# Nanobody design against a FeoA family protein

The target is a FeoA family protein from an unclassified Hydrogenobaculum.

Target sequence: MRLVEATQDKELKIKGYVVKGHNENPGWKRKLISMGIVPGVSVKILRKDDRNMILKVYNSRISICNCLADKVEVE

Starting nanobody, numbered sequentially along the chain: QVQLQESGGGLVQPGGSLRLSCAASGTLISEHYMGWYRQAPGKERELVASIESEGSTYYAESVEGRFTISRDNVKNTLYLQMNSLKPEDTAMYYCRDFHANSWGQGTQVTVSS

The two are predicted to dock like this:
């Protein structure tokens, strides 16, 4: 399931990314990796609205757009 | 407790090569997402390369084709092979274990004629 569709306040495990076309290493992927949003790491949605969400990653809170959350698979 | 110890840095001329090592203890890195970051003076720490447990890699555009990340699961050690080094590669290099959210102390790489 995509992170953008996931249930708030539930522990989610990052499964991977949705990468399309010719660019295997798009800039948004580097951003996600740098934030610690990588396969095998757990996150939790603390807040979300029509455009953005706040994630707990480790002991930090980070904001990402729903467009970026739609590129992440979780389980 | 997880500890990461970098080594292999040093002074090298432009065009030279270095291999950095990151020895891990307190965890097995075989199933972990691992990476290398660097920080030049006055700049923010940046992701240089990363590797998934299954071996898929990512490289920053500035180092792609010149740097190679790898790991030896028997030695529990992460590597960064750096070829065709440039002065702009001068930085403190840090190893990161993403699953443990752990960092090493860093090893200095200086590229200067």
């Amino acid at each position: 399931m995509r992170l953008v569709e996931a249930t708030q306040d539930k522990e989610l495990k990052i499964k991977g990314y949705v990468v399309k076309g010719h660019n295997e290493n798009p800039g948004w992927k580097r951003k996600l990796i740098s934030m610690g949003i990588v396969p095998g790491v757990s996150v939790k949605i603390l807040r979300k609205d029509d455009r953005n969400m706040i994630l707990k990653v480790y002991n930090s809170r980070i904001s990402i757009c729903n467009c970026l959350a739609d590129k992440v698979e979780v389980e | 407790q997880v500890q990461l110890q970098e080594s292999g840095g040093g002074l090298v001329q432009p065009g030279g090569s270095l291999r950095l090592s990151c020895a891990a203890s307190g965890t097995l890195i075989s199933e972990h997402y691992m990476g290398w970051y660097r920080q030049a003076p006055g700049k923010e720490r940046e992701l240089v390369a990363s590797i998934e447990s299954e071996g898929s890699t990512y490289y920053a555009e500035s180092v792609e084709g010149r740097f190679t990340i790898s790991r030896d699961n028997v030695k529990n050690t992460l590597y960064l092979q750096m070829n065709s080094l440039k002065p702009e590669d001068t930085a403190m290099y840090y190893c990161r274990d993403f699953h443990a959210n752990s960092w090493g102390q860093g090893t200095q790489v200086t590229v200067s004629s």

Every structure and outcome here comes from computation, not from a laboratory measurement.

## CDR3, CDR2 and the target helix

The first mutant is Phe98→Trp/Asn101→Gln, both in the binder's CDR3. Phe98 lies against target Ile33, Gly36 and Val38 and makes a backbone hydrogen bond to target Tyr58, which Asn101 also touches. The mutant is expected to be a much weaker binder than the starting design, which is kept. No reliable bound arrangement emerges. Both side chains grow, so crowding is possible, but neither change can be blamed alone.

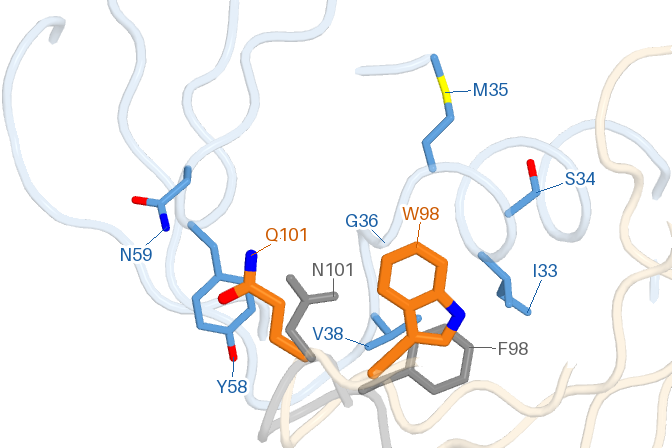
Phe98→Trp/Asn101→Gln near target Ile33, Gly36, Val38 and Tyr58, with old side chains gray, new ones orange and target residues blue. Dashes in these pictures mark polar contacts in a single prediction; the description keeps to bonds found in a majority of the models.

Tyr58→Asn alters the binder's CDR2, where the tyrosine rests on target Asn25 and on Arg30 and Ile33 of the target helix. Predicted affinity is about the same, and the starting design stays. Asn58 hydrogen-bonds to target Asn25 and Arg30 but no longer reaches Ile33, while binder Tyr37 and Leu47 pick up contacts with target Ser34. New polar contacts may roughly repay the lost ring packing.

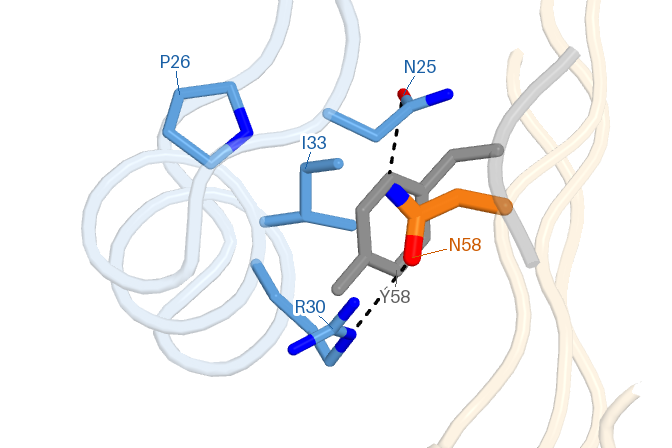
Tyr58→Asn beside target Asn25, Arg30 and Ile33.

Tyr33→Phe/Tyr58→Leu pairs another change at that CDR2 position with one in CDR1, where binder Tyr33 covers target Ile33, Val38 and Pro39. The pair is predicted to stabilize the complex and becomes the best design so far. Phe33 keeps the same three nonpolar partners. Leu58 lies against target Asn25, Lys29 and Arg30, and binder Glu52 gains a salt bridge to Lys29. Binder Tyr37 and Leu47 again engage target Ser34. Leucine may suit the hydrocarbon stems of lysine and arginine, but the credit cannot be divided between the two changes.

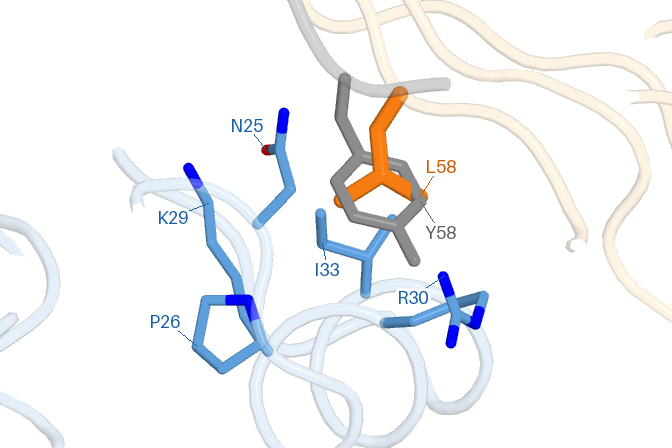
Tyr58→Leu, one of the two changes, beside target Asn25, Lys29, Arg30 and Ile33.

## The patch around target Ile33 and Val38

Phe98→Tyr adds a hydroxyl to the CDR3 ring that sits on target Ile33, Gly36 and Val38. The calculation favors this change, and it is carried forward. Tyr98 keeps the packing and adds a hydrogen bond to the backbone of target Ile33, as does binder Tyr37. The likely lesson is that a hydroxyl can pay on a nonpolar patch when a backbone partner is within reach.

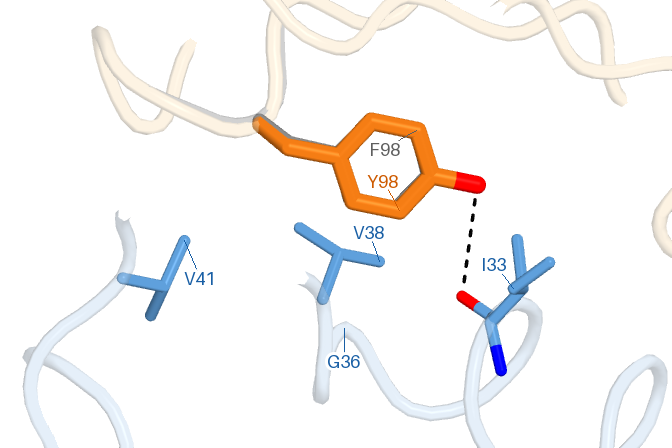
Phe98→Tyr with target Ile33, Gly36 and Val38.

In CDR1, Phe33→Ile puts a branched aliphatic side chain in place of the ring that spans target Ile33, Val38 and Pro39. Predicted affinity is lower than for the best design so far, so Phe33 stays. The binder's new isoleucine still touches Val38 and Pro39 but loses target Ile33. It is probably too short to cover the whole patch.

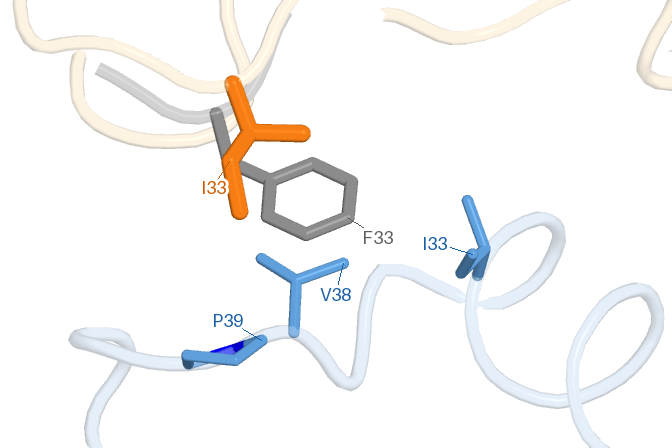
Binder Phe33→Ile facing target Ile33, Val38 and Pro39.

Tyr98→Ser keeps a hydroxyl but removes the ring that contacts target Ile33, Gly36 and Val38. This is predicted to be highly damaging and is not kept. The binder shifts its position, Ser98 bonds to the backbone of target Pro39 instead, and binder Tyr37 loses its hydrogen bonds to target Ile33 and Ser34. The ring appears to seat the binder as well as to place the hydroxyl.

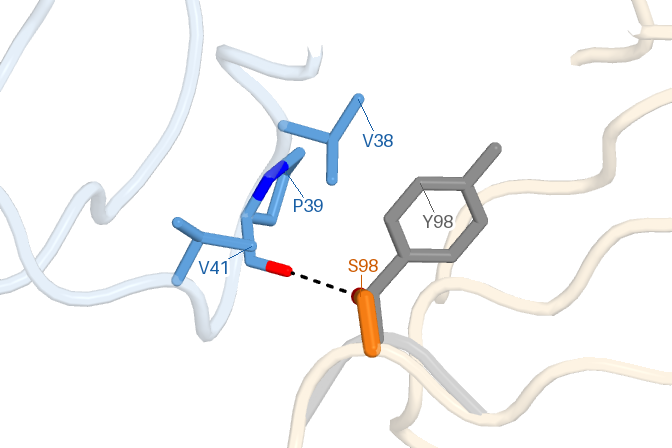
Tyr98→Ser near target Val38, Pro39 and Val41, with the old binder laid onto the new pose.

## CDR3 and the surface around target Tyr58

Asn101→Trp enlarges a CDR3 residue whose only partner is target Tyr58. The mutant is expected to be a stronger binder and is now the best design so far. Trp101 spreads over target Gly36, Val57, Tyr58, Ser60 and Ile62 and hydrogen-bonds to Ser60. Binder Arg96 gains a bond to the backbone of target Ser34, although Tyr98 gives up its backbone bond to target Tyr58. The broad indole ring, with its NH donor, seems well matched to a mostly nonpolar surface containing a serine.

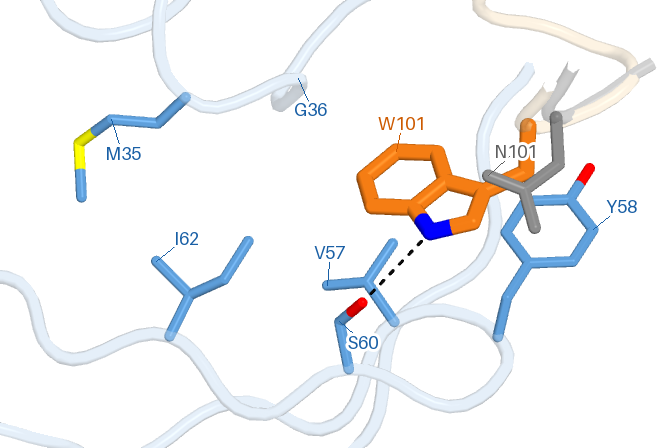
Asn101→Trp among target Gly36, Val57, Tyr58, Ser60 and Ile62.

His99→Val/Trp101→Asn returns position 101 to asparagine and alters a CDR3 neighbor. In the best design so far, His99 touches target Gly40, bonds to the backbone of Pro39 and makes a backbone hydrogen bond to target Tyr58. The calculation disfavors the pair, and neither change is adopted. Val99 retains only the Gly40 contact, and Asn101 only target Tyr58. Undoing the tryptophan probably accounts for some of the loss, while the effect of valine alone is unknown.

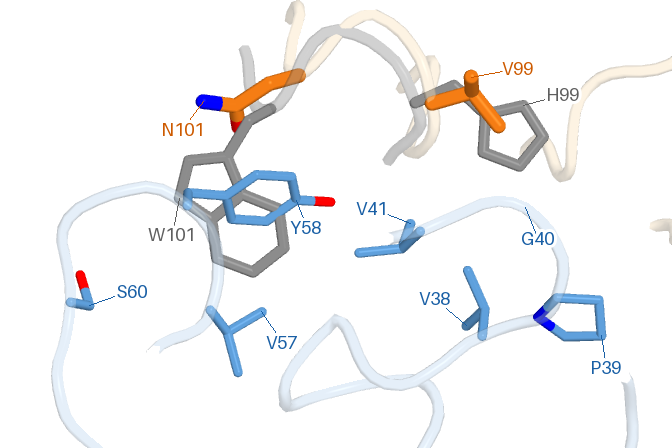
His99→Val/Trp101→Asn near target Pro39, Gly40, Val57, Tyr58 and Ser60.

## Around target Ile33, Ser34 and Gly36

Phe33→Leu tries a different aliphatic shape where the CDR1 ring meets target Ile33, Val38 and Pro39. It is predicted to destabilize the complex severely, and Phe33 remains. Leu33 reaches only Val38, and binder His99 loses touch with target Gly40. Taken with the isoleucine mutant, this suggests that hydrophobicity is not enough and that the patch suits a broad, flat ring.

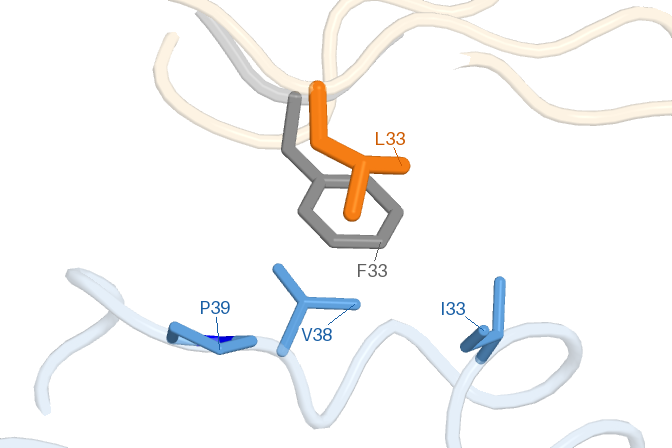
Binder Phe33→Leu opposite target Ile33, Val38 and Pro39.

Ser50→Asp introduces a negative charge at a CDR2 position that only grazes target Ile33. Predicted affinity is far lower, so the serine stays. The calculation finds no dependable way to dock this mutant, leaving no contacts to interpret. One plausible cause is the cost of stripping water from a carboxylate beside a nonpolar side chain.

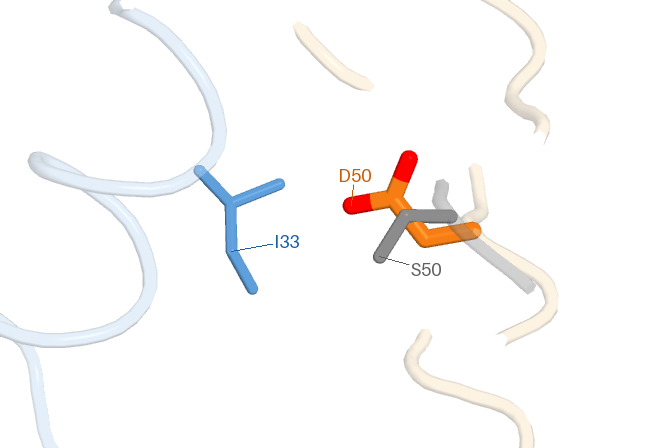
Ser50→Asp next to target Ile33.

Trp101→Gln places a flexible amide where the CDR3 indole covers target Gly36, Val57, Tyr58, Ser60 and Ile62. A weaker binder is expected, and Trp101 is retained. Gln101 touches only target Tyr58, and the hydrogen bonds from binder Arg96 to target Ser34 and from binder His99 to target Tyr58 disappear. Like asparagine, glutamine seems to offer too little surface for this site.

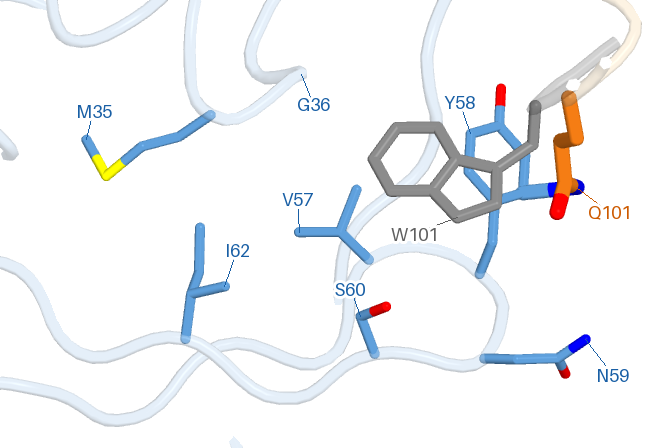
Trp101→Gln with target Gly36, Val57, Tyr58, Ser60 and Ile62.

Arg96→Asn shortens and neutralizes the CDR3 residue that hydrogen-bonds to the backbone of target Ser34. The change is strongly disfavored by the calculation and is dropped. Asn96 has no persistent target partner. Binder His99 also loses target Pro39 and Gly40, and Trp101 loses Val57. Arginine's length may be needed both to reach the helix and to keep the rest of CDR3 in place.

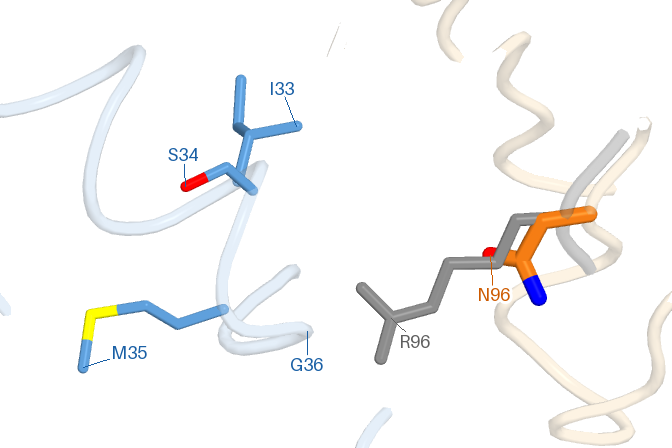
Arg96→Asn near target Ile33, Ser34, Met35 and Gly36.

Tyr59→Gly/Tyr98→Ala removes two binder rings. Tyr59 in CDR2 only brushes target Arg30, whereas Tyr98 bonds to the backbone of target Ile33 and lies on Ile33, Gly36 and Val38. The pair is predicted to be very damaging, and both tyrosines stay. No credible complex is obtained. The serine mutant makes loss of the ring at 98 a likely cause, though glycine could also loosen CDR2.

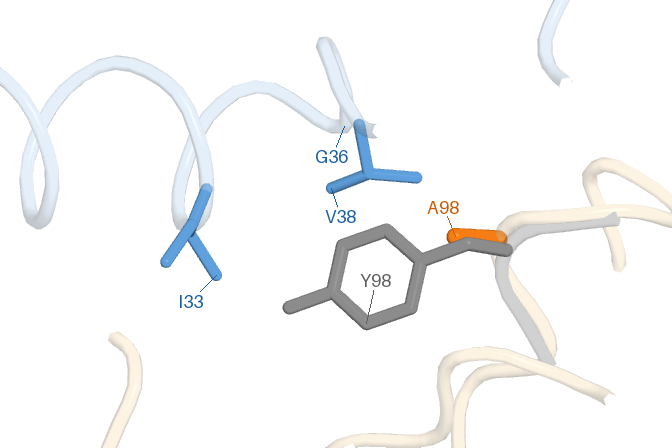
Tyr98→Ala, one of the two changes, beside target Ile33, Gly36 and Val38.

## The CDR2 edge and the CDR3 contacts

Thr57→Ser trims a methyl group from a CDR2 residue that has only marginal contact with target Asn25. The change is predicted to be tolerated, with no clear gain, so the best design so far keeps Thr57. Ser57 remains just as peripheral, although binder Trp101 loses its contact with target Ile62. The methyl group probably contributes little.

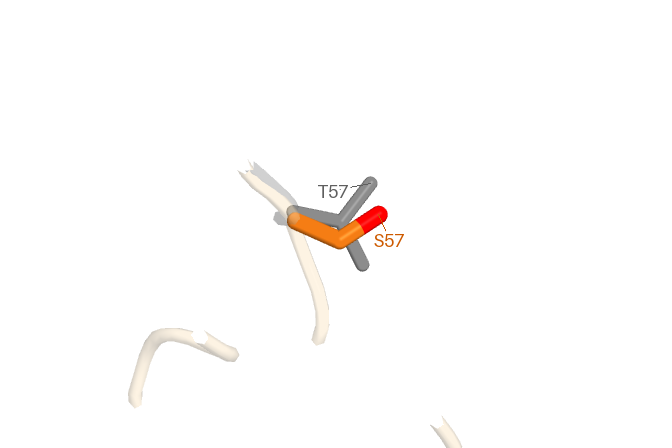
Thr57→Ser, with no target residue close enough to be drawn.

Arg96→His substitutes an imidazole ring for the long CDR3 side chain that reaches the backbone of target Ser34. Predicted affinity falls, and Arg96 is kept. His96 forms no lasting target contact, and binder Trp101 lets go of target Ser60 and Ile62. As with asparagine, a shorter residue appears to miss the helix and unsettle its neighbors. The contacts do not clearly explain why histidine costs less.

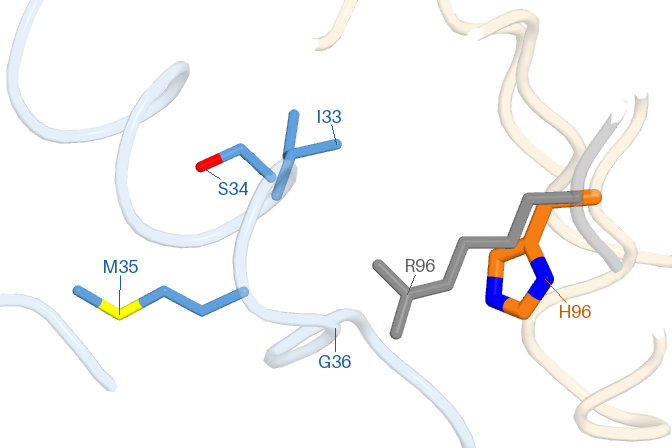
Arg96→His near target Ile33, Ser34, Met35 and Gly36.

Tyr98→Lys puts a flexible, positively charged chain in place of the CDR3 ring on target Ile33, Gly36 and Val38. The mutant is expected to be a far weaker binder and is set aside. Its placement on the target is too uncertain to read. Lysine can donate hydrogen bonds, but it lacks a flat face and would probably bring its charge onto nonpolar surface.

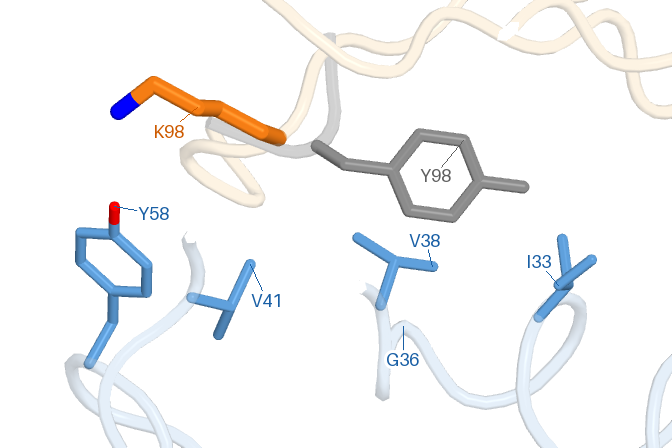
Tyr98→Lys with target Ile33, Gly36 and Val38, the mutant laid onto the earlier design's pose.

Trp101→Tyr offers a smaller aromatic ring to target Gly36, Val57, Tyr58, Ser60 and Ile62, the surface under the CDR3 tryptophan. It is predicted to destabilize the complex, so Trp101 stays. Tyr101 still hydrogen-bonds to Ser60 but packs only against target Tyr58, and binder Arg96 loses its bond to target Ser34. Since the Ser60 bond survives, tryptophan's advantage probably lies largely in its wider coverage.

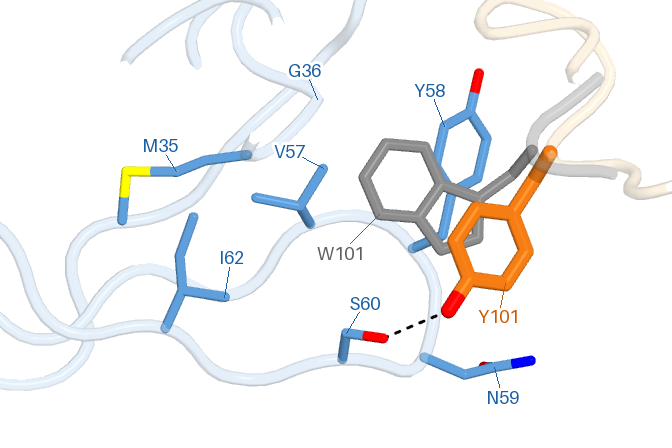
Trp101→Tyr among target Gly36, Val57, Tyr58, Ser60 and Ile62.

## What this target wants from a binder

The best design overall carries Tyr33→Phe/Tyr58→Leu/Phe98→Tyr/Asn101→Trp. It is expected to be a much stronger binder than the starting nanobody, and its interface is modelled with confidence.

Final sequence: QVQLQESGGGLVQPGGSLRLSCAASGTLISEHFMGWYRQAPGKERELVASIESEGSTLYAESVEGRFTISRDNVKNTLYLQMNSLKPEDTAMYYCRDYHAWSWGQGTQVTVSS

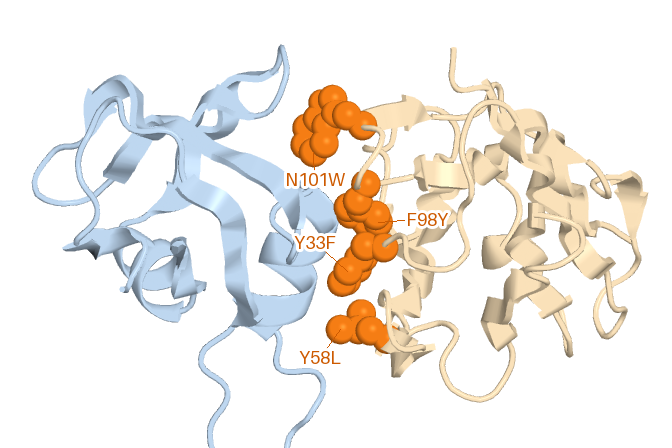
The whole final complex, with the target pale blue, the binder pale orange and side chains that differ from the start shown as orange spheres.

The predictions favor three aromatic binder residues at the heart of the interface. Position 33 does best with a ring across target Ile33, Val38 and Pro39. Position 98 prefers tyrosine, which covers target Ile33, Gly36 and Val38 and bonds to the Ile33 backbone. Position 101 prefers tryptophan, broad enough to extend from target Gly36 to Ile62 while bonding to Ser60.

Around these rings, the modelled binder grips the target's backbone. Arginine is favored at 96, where it reaches target Ser34. Framework Tyr37 bonds to target Ile33 and Ser34, and His99 to Pro39, although neither is tested alone. CDR2 is more forgiving at 57 and 58, where serine and asparagine, respectively, are tolerated. Leu58, favored together with Phe33, lies beside target Lys29, which forms a salt bridge with binder Glu52.

The calculations argue against branched aliphatic residues at binder position 33, small or charged ones at 98, amides or a smaller ring at 101, and shorter side chains at 96. They also disfavor aspartate at 50, next to target Ile33, even though the serine there scarcely meets the target.